# Fitting a minibinder to cytidine deaminase

Our target was cytidine deaminase from Carnivora, the zinc enzyme that converts cytidine to uridine. The sequence used may be just one domain of it.

Target sequence: GRDMAHERPAAALEPELVQRLLLSCREAKKSAYCPYSHFPVGAAILTRDGRIFSGCNIENVCYPLGVCAERTAIQKAISEGHREFRAIAISSDLQDDFISPCGACRQVMREFGTNWAVYMTKPDGTYVVRTVQELLPAPFGSIGWQKV

Starting minibinder, 68 residues: NNYRRYQIYQMFQEFLLQMMLQGELEISEEQMMRFIDSQGLSESMRRDAFRIMREELPTYRDWRRRNQ

This is the structural model for those sequences.
């Protein structure tokens, strides 16, 4: 048999939604403000009721004030009253590996559930999918977080 | 390339946020080294992170001092 590496069983999305999500995050990347890293990133989040919100990285000279693409998308969705998510997709110019969220973005994603999908993409249209729970960093020992 | 710089930029953001939350007004290279060592990086990435973050730390310290 043939394995379908692009999808995960726990939160399977319709192919049309996957394509809309991938397109949305790629389009969002074009708006990036990244003078310090020079690395544009886009993200698009799919809410439980089918809305898509997108965002790009927005850097700041005071680095802790910068906002990643994933958090920009999440903040927009939350500000419109959406707190339940099915998936988020992330796009970048990285050619030879799948872009993954940083630790801060993983922490923010965990606030809104652990069993929803993160689509980590390449410019060639391929992707891998992990749940927020699967992306948890083991070495930090956030024992209290494991209860939620 | 830009991806490695991006990863290190994000790591530096996390380090600086952590120092600010702990109330640290003067940020040392030793604190930075401990943070980098805690990240579980490959040896190559650890060296790059330390080199780049050390170069950027004085700029942040100077900015913070002026904007207190």
């Amino acid at each position: 048999g043939r394995d379908m590496a692009h999808e995960r069983p726990a939160a399977a999305l319709e192919p049309e939604l996957v394509q809309r999500l991938l397109l949305s995050c790629r389009e969002a990347k074009k708006s990036a403000y990244c003078p310090y890293s020079h690395f544009p990133v886009g993200a698009a989040i799919l809410t439980r009721d089918g809305r898509i919100f997108s965002g790009c990285n927005i850097e700041n000279v005071c680095y802790p004030l910068g906002v990643c693409a994933e958090r920009t998308a999440i903040q927009k969705a939350i500000s419109e009253g959406h707190r339940e998510f099915r998936a988020i997709a992330i796009s970048s110019d990285l050619q030879d590996d799948f872009i993954s969220p940083c630790g801060a973005c993983r922490q923010v994603m965990r606030e809104f559930g652990t069993n929803w999908a993160v689509y980590m993409t390449k410019p060639d249209g391929t992707y891998v999918v992990r749940t927020v729970q699967e992306l948890l960093p083991a070495p930090f020992g956030s024992i209290g977080w494991q209860k939620v | 390339n830009n991806y490695r710089r991006y990863q290190i930029y994000q790591m530096f953001q996390e380090f600086l946020l952590q120092m600010m939350l702990q109330g640290e007004l003067e940020i040392s290279e030793e604190q930075m080294m401990r943070f980098i060592d805690s990240q579980g990086l490959s040896e190559s990435m650890r060296r790059d992170a330390f080199r780049i973050m050390r170069e950027e730390l004085p700029t942040y310290r100077d900015w913070r001092r002026r904007n207190q």

The site lay mostly on the target's loops, with a little helix, and included the stretches from Tyr36 to Val41, Asn57 to Cys68, and Leu94 to Cys102.

Every structure and every shift in binding here came from computation, with nothing measured. Each variant was made by editing the parent sequence, the best binder up to that point, and was compared with it. The starting design had no reliable placement on the target.

## The binder's first and third helices

We began in the first helix, with tyrosine 6 to arginine, and predicted affinity decreased. An aromatic ring had given way to a flexible, positively charged chain. Neither version docked convincingly, so no particular contact could be blamed.

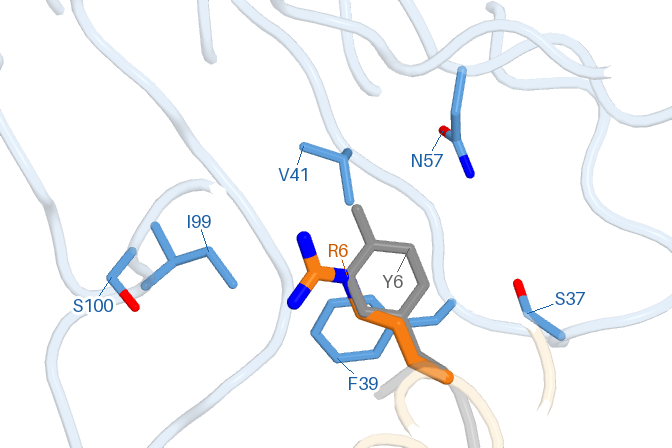
Tyrosine 6 to arginine, with the old side chain in gray, the new one in orange, and target residues including Ser37, Phe39 and Val41 in blue. Each close-up shows one of several predicted models, with close polar atoms joined by dashes; the text follows the consensus of the predictions, so the two can differ.

Next came tyrosine 3 to isoleucine in the first helix, with tyrosine 60 to arginine in the third. The modelled interface deteriorated. Two rings had gone at once, and with the placement still uncertain, their effects could not be separated.

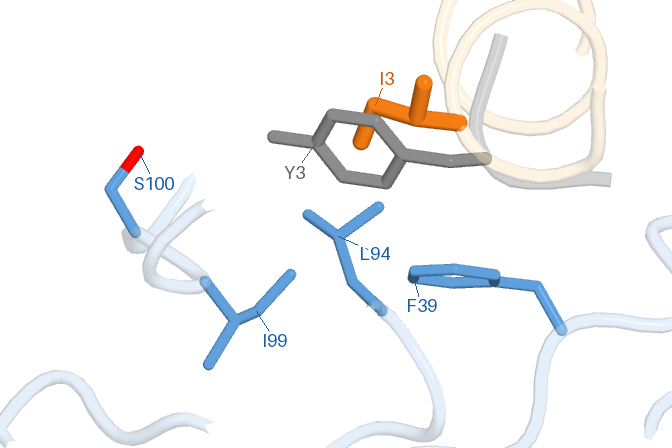
Tyrosine 3 to isoleucine, shown with the target's Phe39, Leu94 and Ile99.

Arginine 64 to leucine, near the end of the third helix, left predicted affinity about the same. Exchanging a charge for a hydrophobic group did not settle the binder on the target, and we kept the parent sequence.

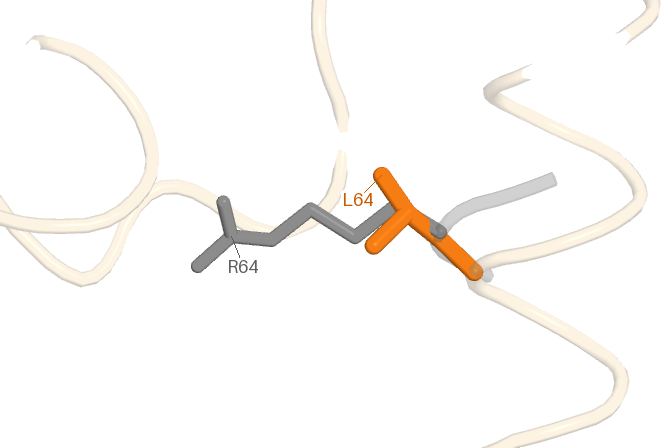
Arginine 64 to leucine, with no target residue near enough to be drawn.

With glutamate 14 to phenylalanine and leucine 16 to alanine, predicted affinity fell. The first helix gained hydrophobic bulk at one position and lost it at another, but there were no trustworthy contacts to say which mattered.

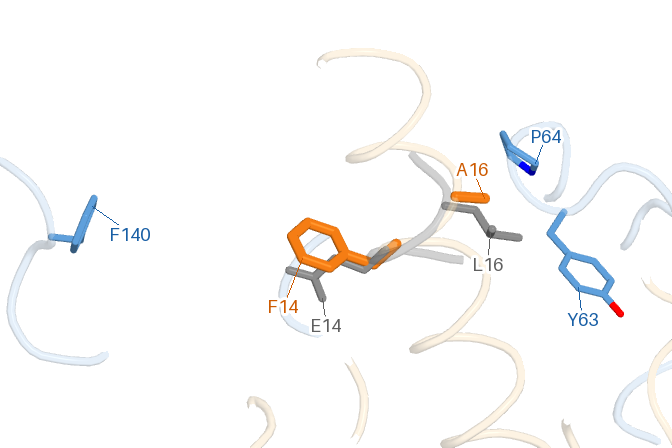
Glutamate 14 to phenylalanine and leucine 16 to alanine, shown with the target's Tyr63, Pro64 and Phe140.

Tyrosine 6 to serine, paired with tryptophan 63 to tyrosine in the third helix, also lowered predicted affinity. Both edits shrank a large side chain, leaving less surface to bury, though the binder's position remained too doubtful to confirm that explanation.

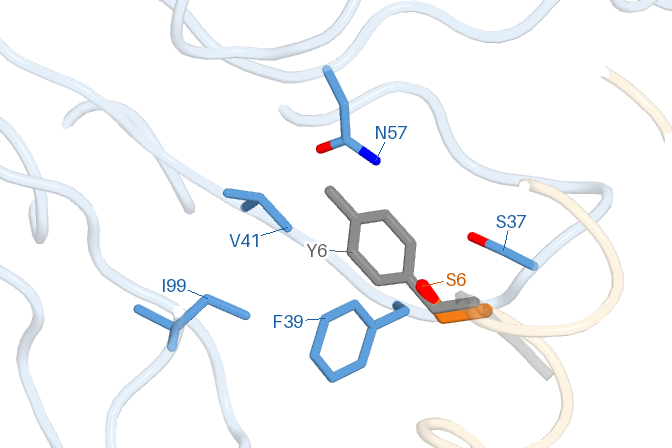
Tyrosine 6 to serine, shown with the target's Ser37, Phe39 and Val41.

When we combined tyrosine 3 to valine with tyrosine 9 to asparagine, the modelled interface deteriorated. Smaller side chains replaced two rings on the first helix, and again no dependable binding mode emerged.

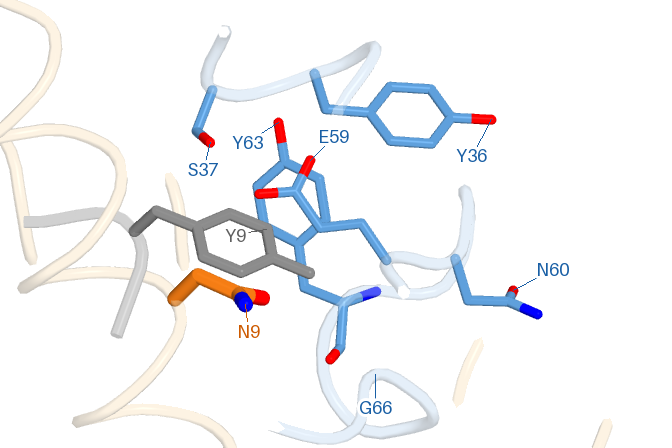
Tyrosine 9 to asparagine, shown with the target's Tyr36, Glu59 and Tyr63.

Another variant carried tyrosine 6 to methionine and glutamine 10 to tryptophan. Predicted affinity decreased. In effect, the aromatic bulk had moved one turn along the helix, but the docking stayed too uncertain to explain the loss.

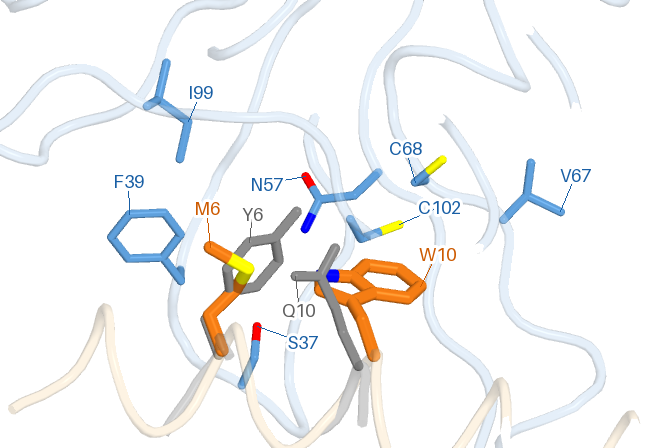
Tyrosine 6 to methionine and glutamine 10 to tryptophan, shown with the target's Phe39, Ile99 and Cys102.

Tyrosine 3 to methionine together with glutamine 10 to glutamate gave a poorer modelled interface. One edit removed a ring and the other added a negative charge, and no reliable contacts told them apart. We still held the starting design.

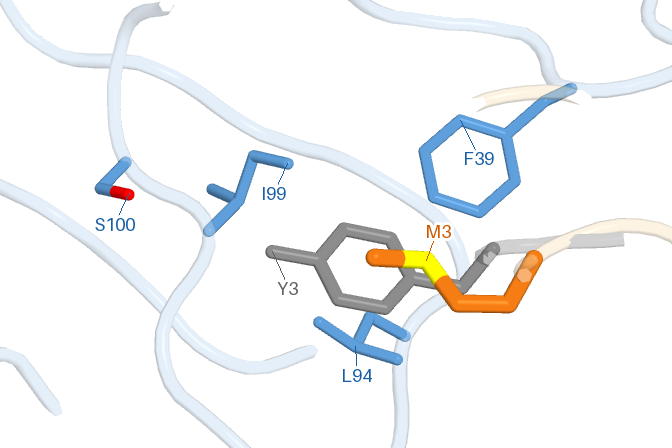
Tyrosine 3 to methionine, shown with the target's Phe39, Leu94 and Ile99.

What about tyrosine 9 to phenylalanine? Predicted affinity was essentially unchanged. The ring stayed and only the hydroxyl went, which suggested that the hydroxyl contributed little in this poorly placed binder. The edit was not kept.

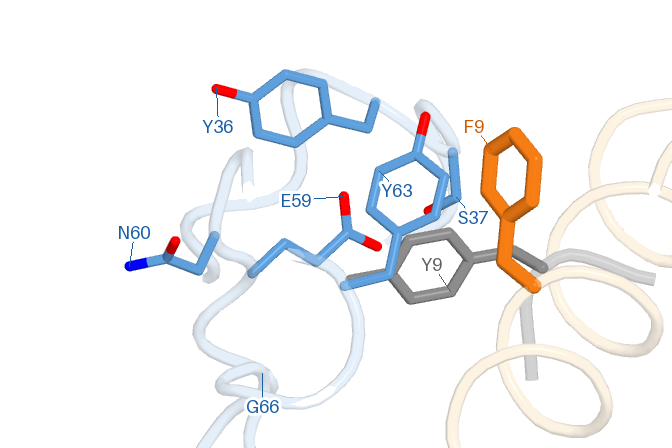
Tyrosine 9 to phenylalanine, shown with the target's Tyr36, Glu59 and Tyr63.

## Around the target's Tyr63 and Phe39

Back in the third helix, tyrosine 60 to glutamine increased predicted affinity, and now the binder had a credible position. Its Gln60 rested against the target's Tyr63 and hydrogen-bonded to the target backbone at Val61 and Tyr63. An amide on a flexible arm suits exposed backbone, and it plausibly helped to locate this version of the binder. This variant became the parent sequence.

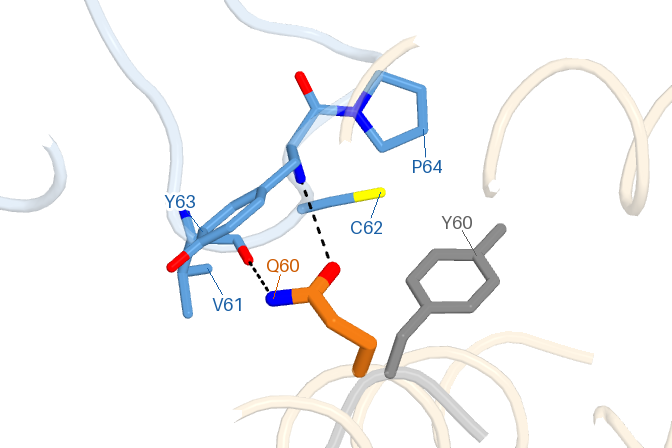
Tyrosine 60 to glutamine, shown with the target's Val61, Cys62, Tyr63 and Pro64.

From there we tried tyrosine 6 to lysine, and the modelled interface deteriorated. The binder's Tyr6 had been lying against the target's Ser37, Phe39 and Val41, and with lysine the whole placement became unreliable again. That largely nonpolar patch probably favored a broad ring, a reading consistent with the earlier variants carrying arginine, serine or methionine here. Tyr6 stayed.

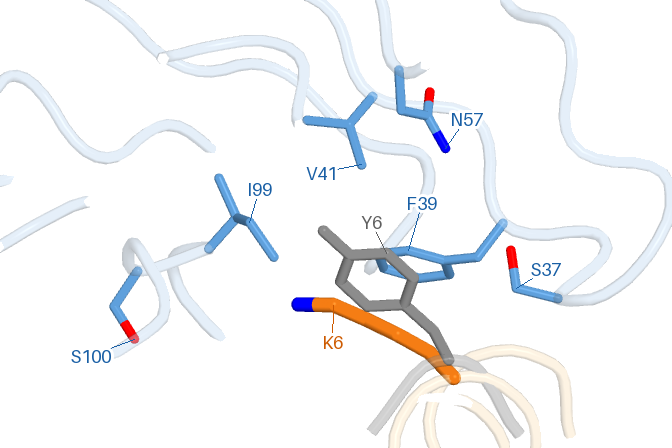
Tyrosine 6 to lysine, shown with the target's Ser37, Phe39 and Val41.

Then came glutamate 56 to phenylalanine with glutamine 60 to tyrosine, both in the third helix. Predicted affinity increased sharply. The binder's Glu56 had only grazed the target's Tyr63, whereas Phe56 nestled against both Tyr36 and Tyr63. The binder's restored Tyr60 gave up glutamine's backbone hydrogen bonds and leaned on the target's Cys62 and Tyr63. The binder's Thr59 also gained a hydrogen bond to that same Tyr63.

We could not divide this step between its two edits. Notice, though, that the new parent sequence differed from the starting design only at position 56. Phenylalanine there was enough to take us well beyond the start, probably because a ring suited two target tyrosines better than a carboxylate did.

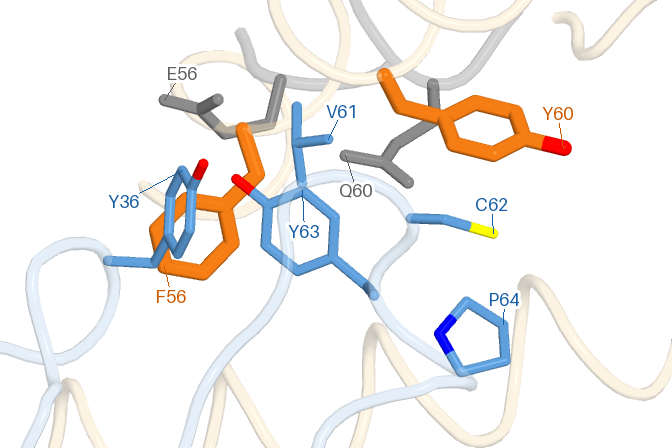
Glutamate 56 to phenylalanine and glutamine 60 to tyrosine, shown with the target's Tyr36, Cys62 and Tyr63.

## Beside the target's Pro64 and Val61

Leucine 16 to valine, in the first helix, produced a large decrease in predicted affinity. Leucine had reached the target's Tyr63 and Pro64, while the shorter valine reached only Pro64, and the binder shifted. Its Met20 picked up the target's Cys62, but its third helix lost contacts: Phe56 with Tyr36, Tyr60 with Cys62, and the hydrogen bond from Thr59 to Tyr63. In this parent sequence, leucine's reach apparently helped hold the arrangement together, so we kept it.

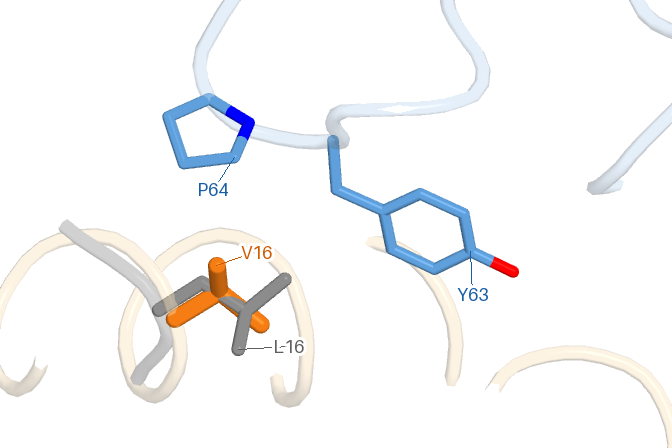
Leucine 16 to valine, shown with the target's Tyr63 and Pro64.

With methionine 45 to phenylalanine and threonine 59 to valine, both in the third helix, the modelled interface improved. Position 45 made no consistent contact with the target before or after. At position 59, a hydrogen bond to the target's Tyr63 gave way to glancing contacts with Tyr36, Val61 and Tyr63. Valine resembles threonine with a methyl in place of the hydroxyl, which might have suited those neighbors. Still, the contacts did not really explain the gain, and neither edit was tested alone. Both were carried forward.

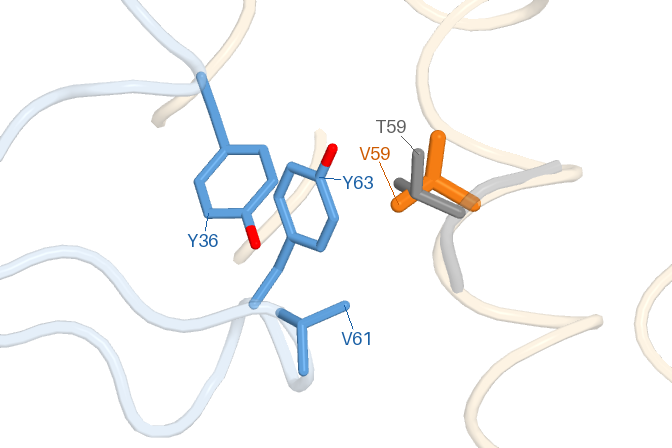
Threonine 59 to valine, shown with the target's Tyr36, Val61 and Tyr63.

On that background we repeated leucine 16 to valine, and predicted affinity increased. As before, valine gave up the target's Tyr63 and kept Pro64. This time, however, the binder stayed in place, and its Leu17 also came to rest on Pro64.

So the same edit had opposite effects in sequences that differed only at positions 45 and 59. Perhaps the third helix, no longer relying on threonine's hydrogen bond, could accommodate a closer fit around the proline. Val16 joined the parent sequence.

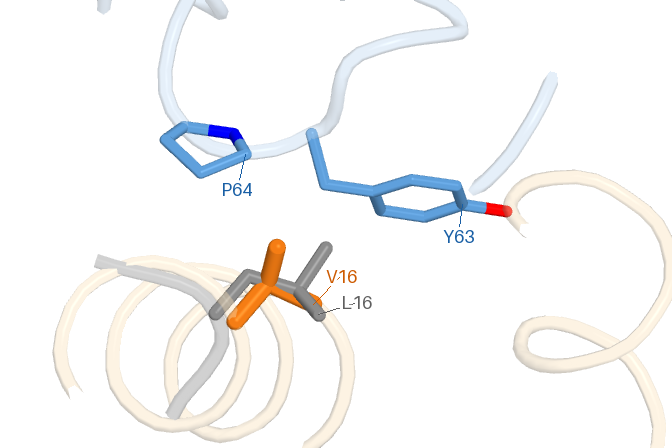
Leucine 16 to valine in the binder carrying Phe45 and Val59, shown with the target's Tyr63 and Pro64.

## The target's Gly66 and Tyr36

We then combined glutamine 10 to histidine with glutamine 13 to tyrosine in the first helix, and the modelled interface deteriorated badly. The binder's Gln10 had touched the target's Cys102, whereas histidine met Phe140. The binder's Gln13 had lain against the target's Tyr63 and hydrogen-bonded to the backbone of Tyr63 and Gly66. Tyrosine lost those bonds, although it lay against Tyr63 and Pro64 and hydrogen-bonded to the target's Arg71 and the Pro64 backbone.

A slim amide may have fitted this backbone better than a bulky ring, but either edit could have caused the loss. Both glutamines stayed.

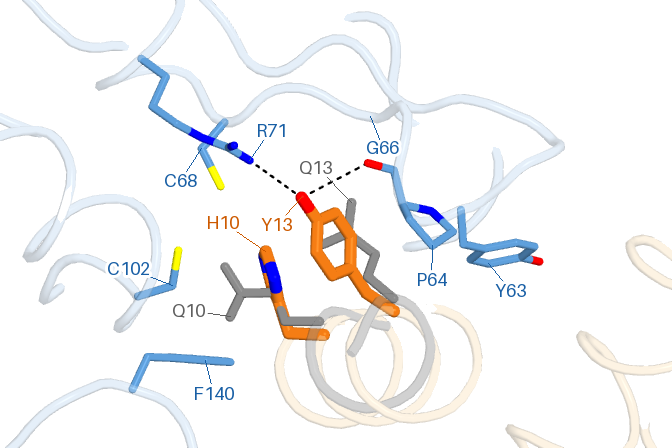
Glutamine 10 to histidine and glutamine 13 to tyrosine, shown with the target's Tyr63, Gly66, Arg71, Cys102 and Phe140.

Phenylalanine 56 to histidine decreased predicted affinity. The smaller, more polar ring still touched the target's Tyr63 and added a hydrogen bond to it, but let go of Tyr36, and the binder moved. Its Val59 settled on Tyr36, and its Tyr3 bonded to the target's Ser100 backbone. Meanwhile, the binder's Asn2 lost its hold on the target's His38, and its Arg5 lost a hydrogen bond to the Tyr36 backbone. The new interactions apparently did not make up for those lost, and Phe56 stayed.

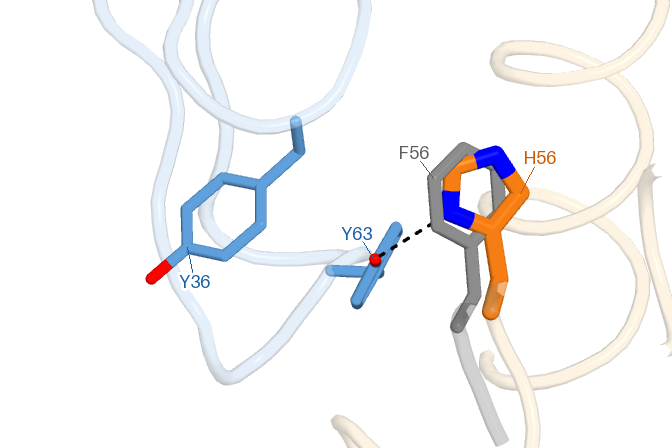
Phenylalanine 56 to histidine, shown with the target's Tyr36 and Tyr63.

With phenylalanine 56 to methionine, predicted affinity dropped steeply. Methionine still touched the target's Tyr36 and Tyr63, and its own backbone hydrogen-bonded to Tyr63. Elsewhere, the binder's Met20 lost the target's Pro64. Those changes hardly accounted for so large a drop. Taken with histidine, the result suggested that this position needed a ring both flat and nonpolar. The edit was dropped.

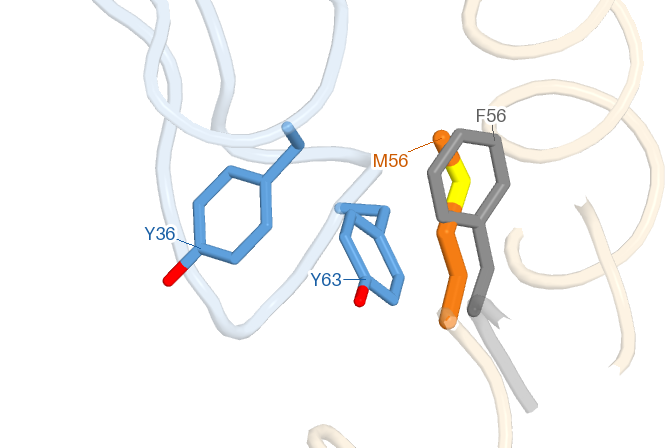
Phenylalanine 56 to methionine, shown with the target's Tyr36 and Tyr63.

## The interface as a whole

The best design overall carried four edits: leucine 16 to valine, methionine 45 to phenylalanine, glutamate 56 to phenylalanine, and threonine 59 to valine. Its predicted affinity was far above that of the start, and its interface was modelled with confidence.

Final sequence: NNYRRYQIYQMFQEFVLQMMLQGELEISEEQMMRFIDSQGLSESFRRDAFRIMREFLPVYRDWRRRNQ

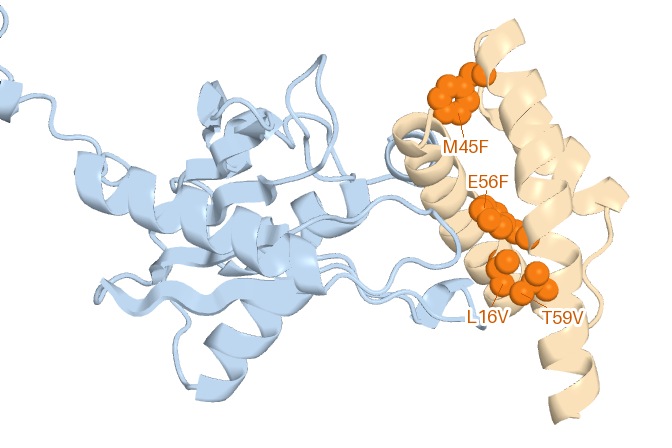
The final complex, with the target in pale blue, the binder in pale orange, and side chains that differ from the start as orange spheres.

So what did this target want? The predictions favored surrounding its Tyr63 from two helices, using the binder's Tyr9, Phe12, Gln13, Phe56 and Tyr60. The clearest preference was for phenylalanine at position 56, against the target's Tyr36 and Tyr63. Beside that cluster, the binder's hydrophobic Val16, Leu17 and Met20 covered the target's Pro64, and its Trp63 covered Val61 and Cys62. Valine at 16 was favored only alongside Phe45 and Val59.

Near the binder's N-terminus, the predictions favored keeping aromatic rings: Tyr6 on the target's Ser37, Phe39 and Val41, and, less certainly, Tyr3 on Phe39, Leu94 and Ile99. Polar side chains met the target's backbone, with the binder's Asn2 bonding to His38, Arg5 to Tyr36, and Gln13 to Tyr63 and Gly66. Of these, Asn2 and Arg5 were never edited.

The predictions argued against positive charge at binder position 6, against glutamate, histidine or methionine at 56, and against swapping Gln10 and Gln13 together for rings. They also cautioned against trading a well-fitted nonpolar ring for a hydrogen bond, or assuming that an edit would behave the same way in a different parent sequence.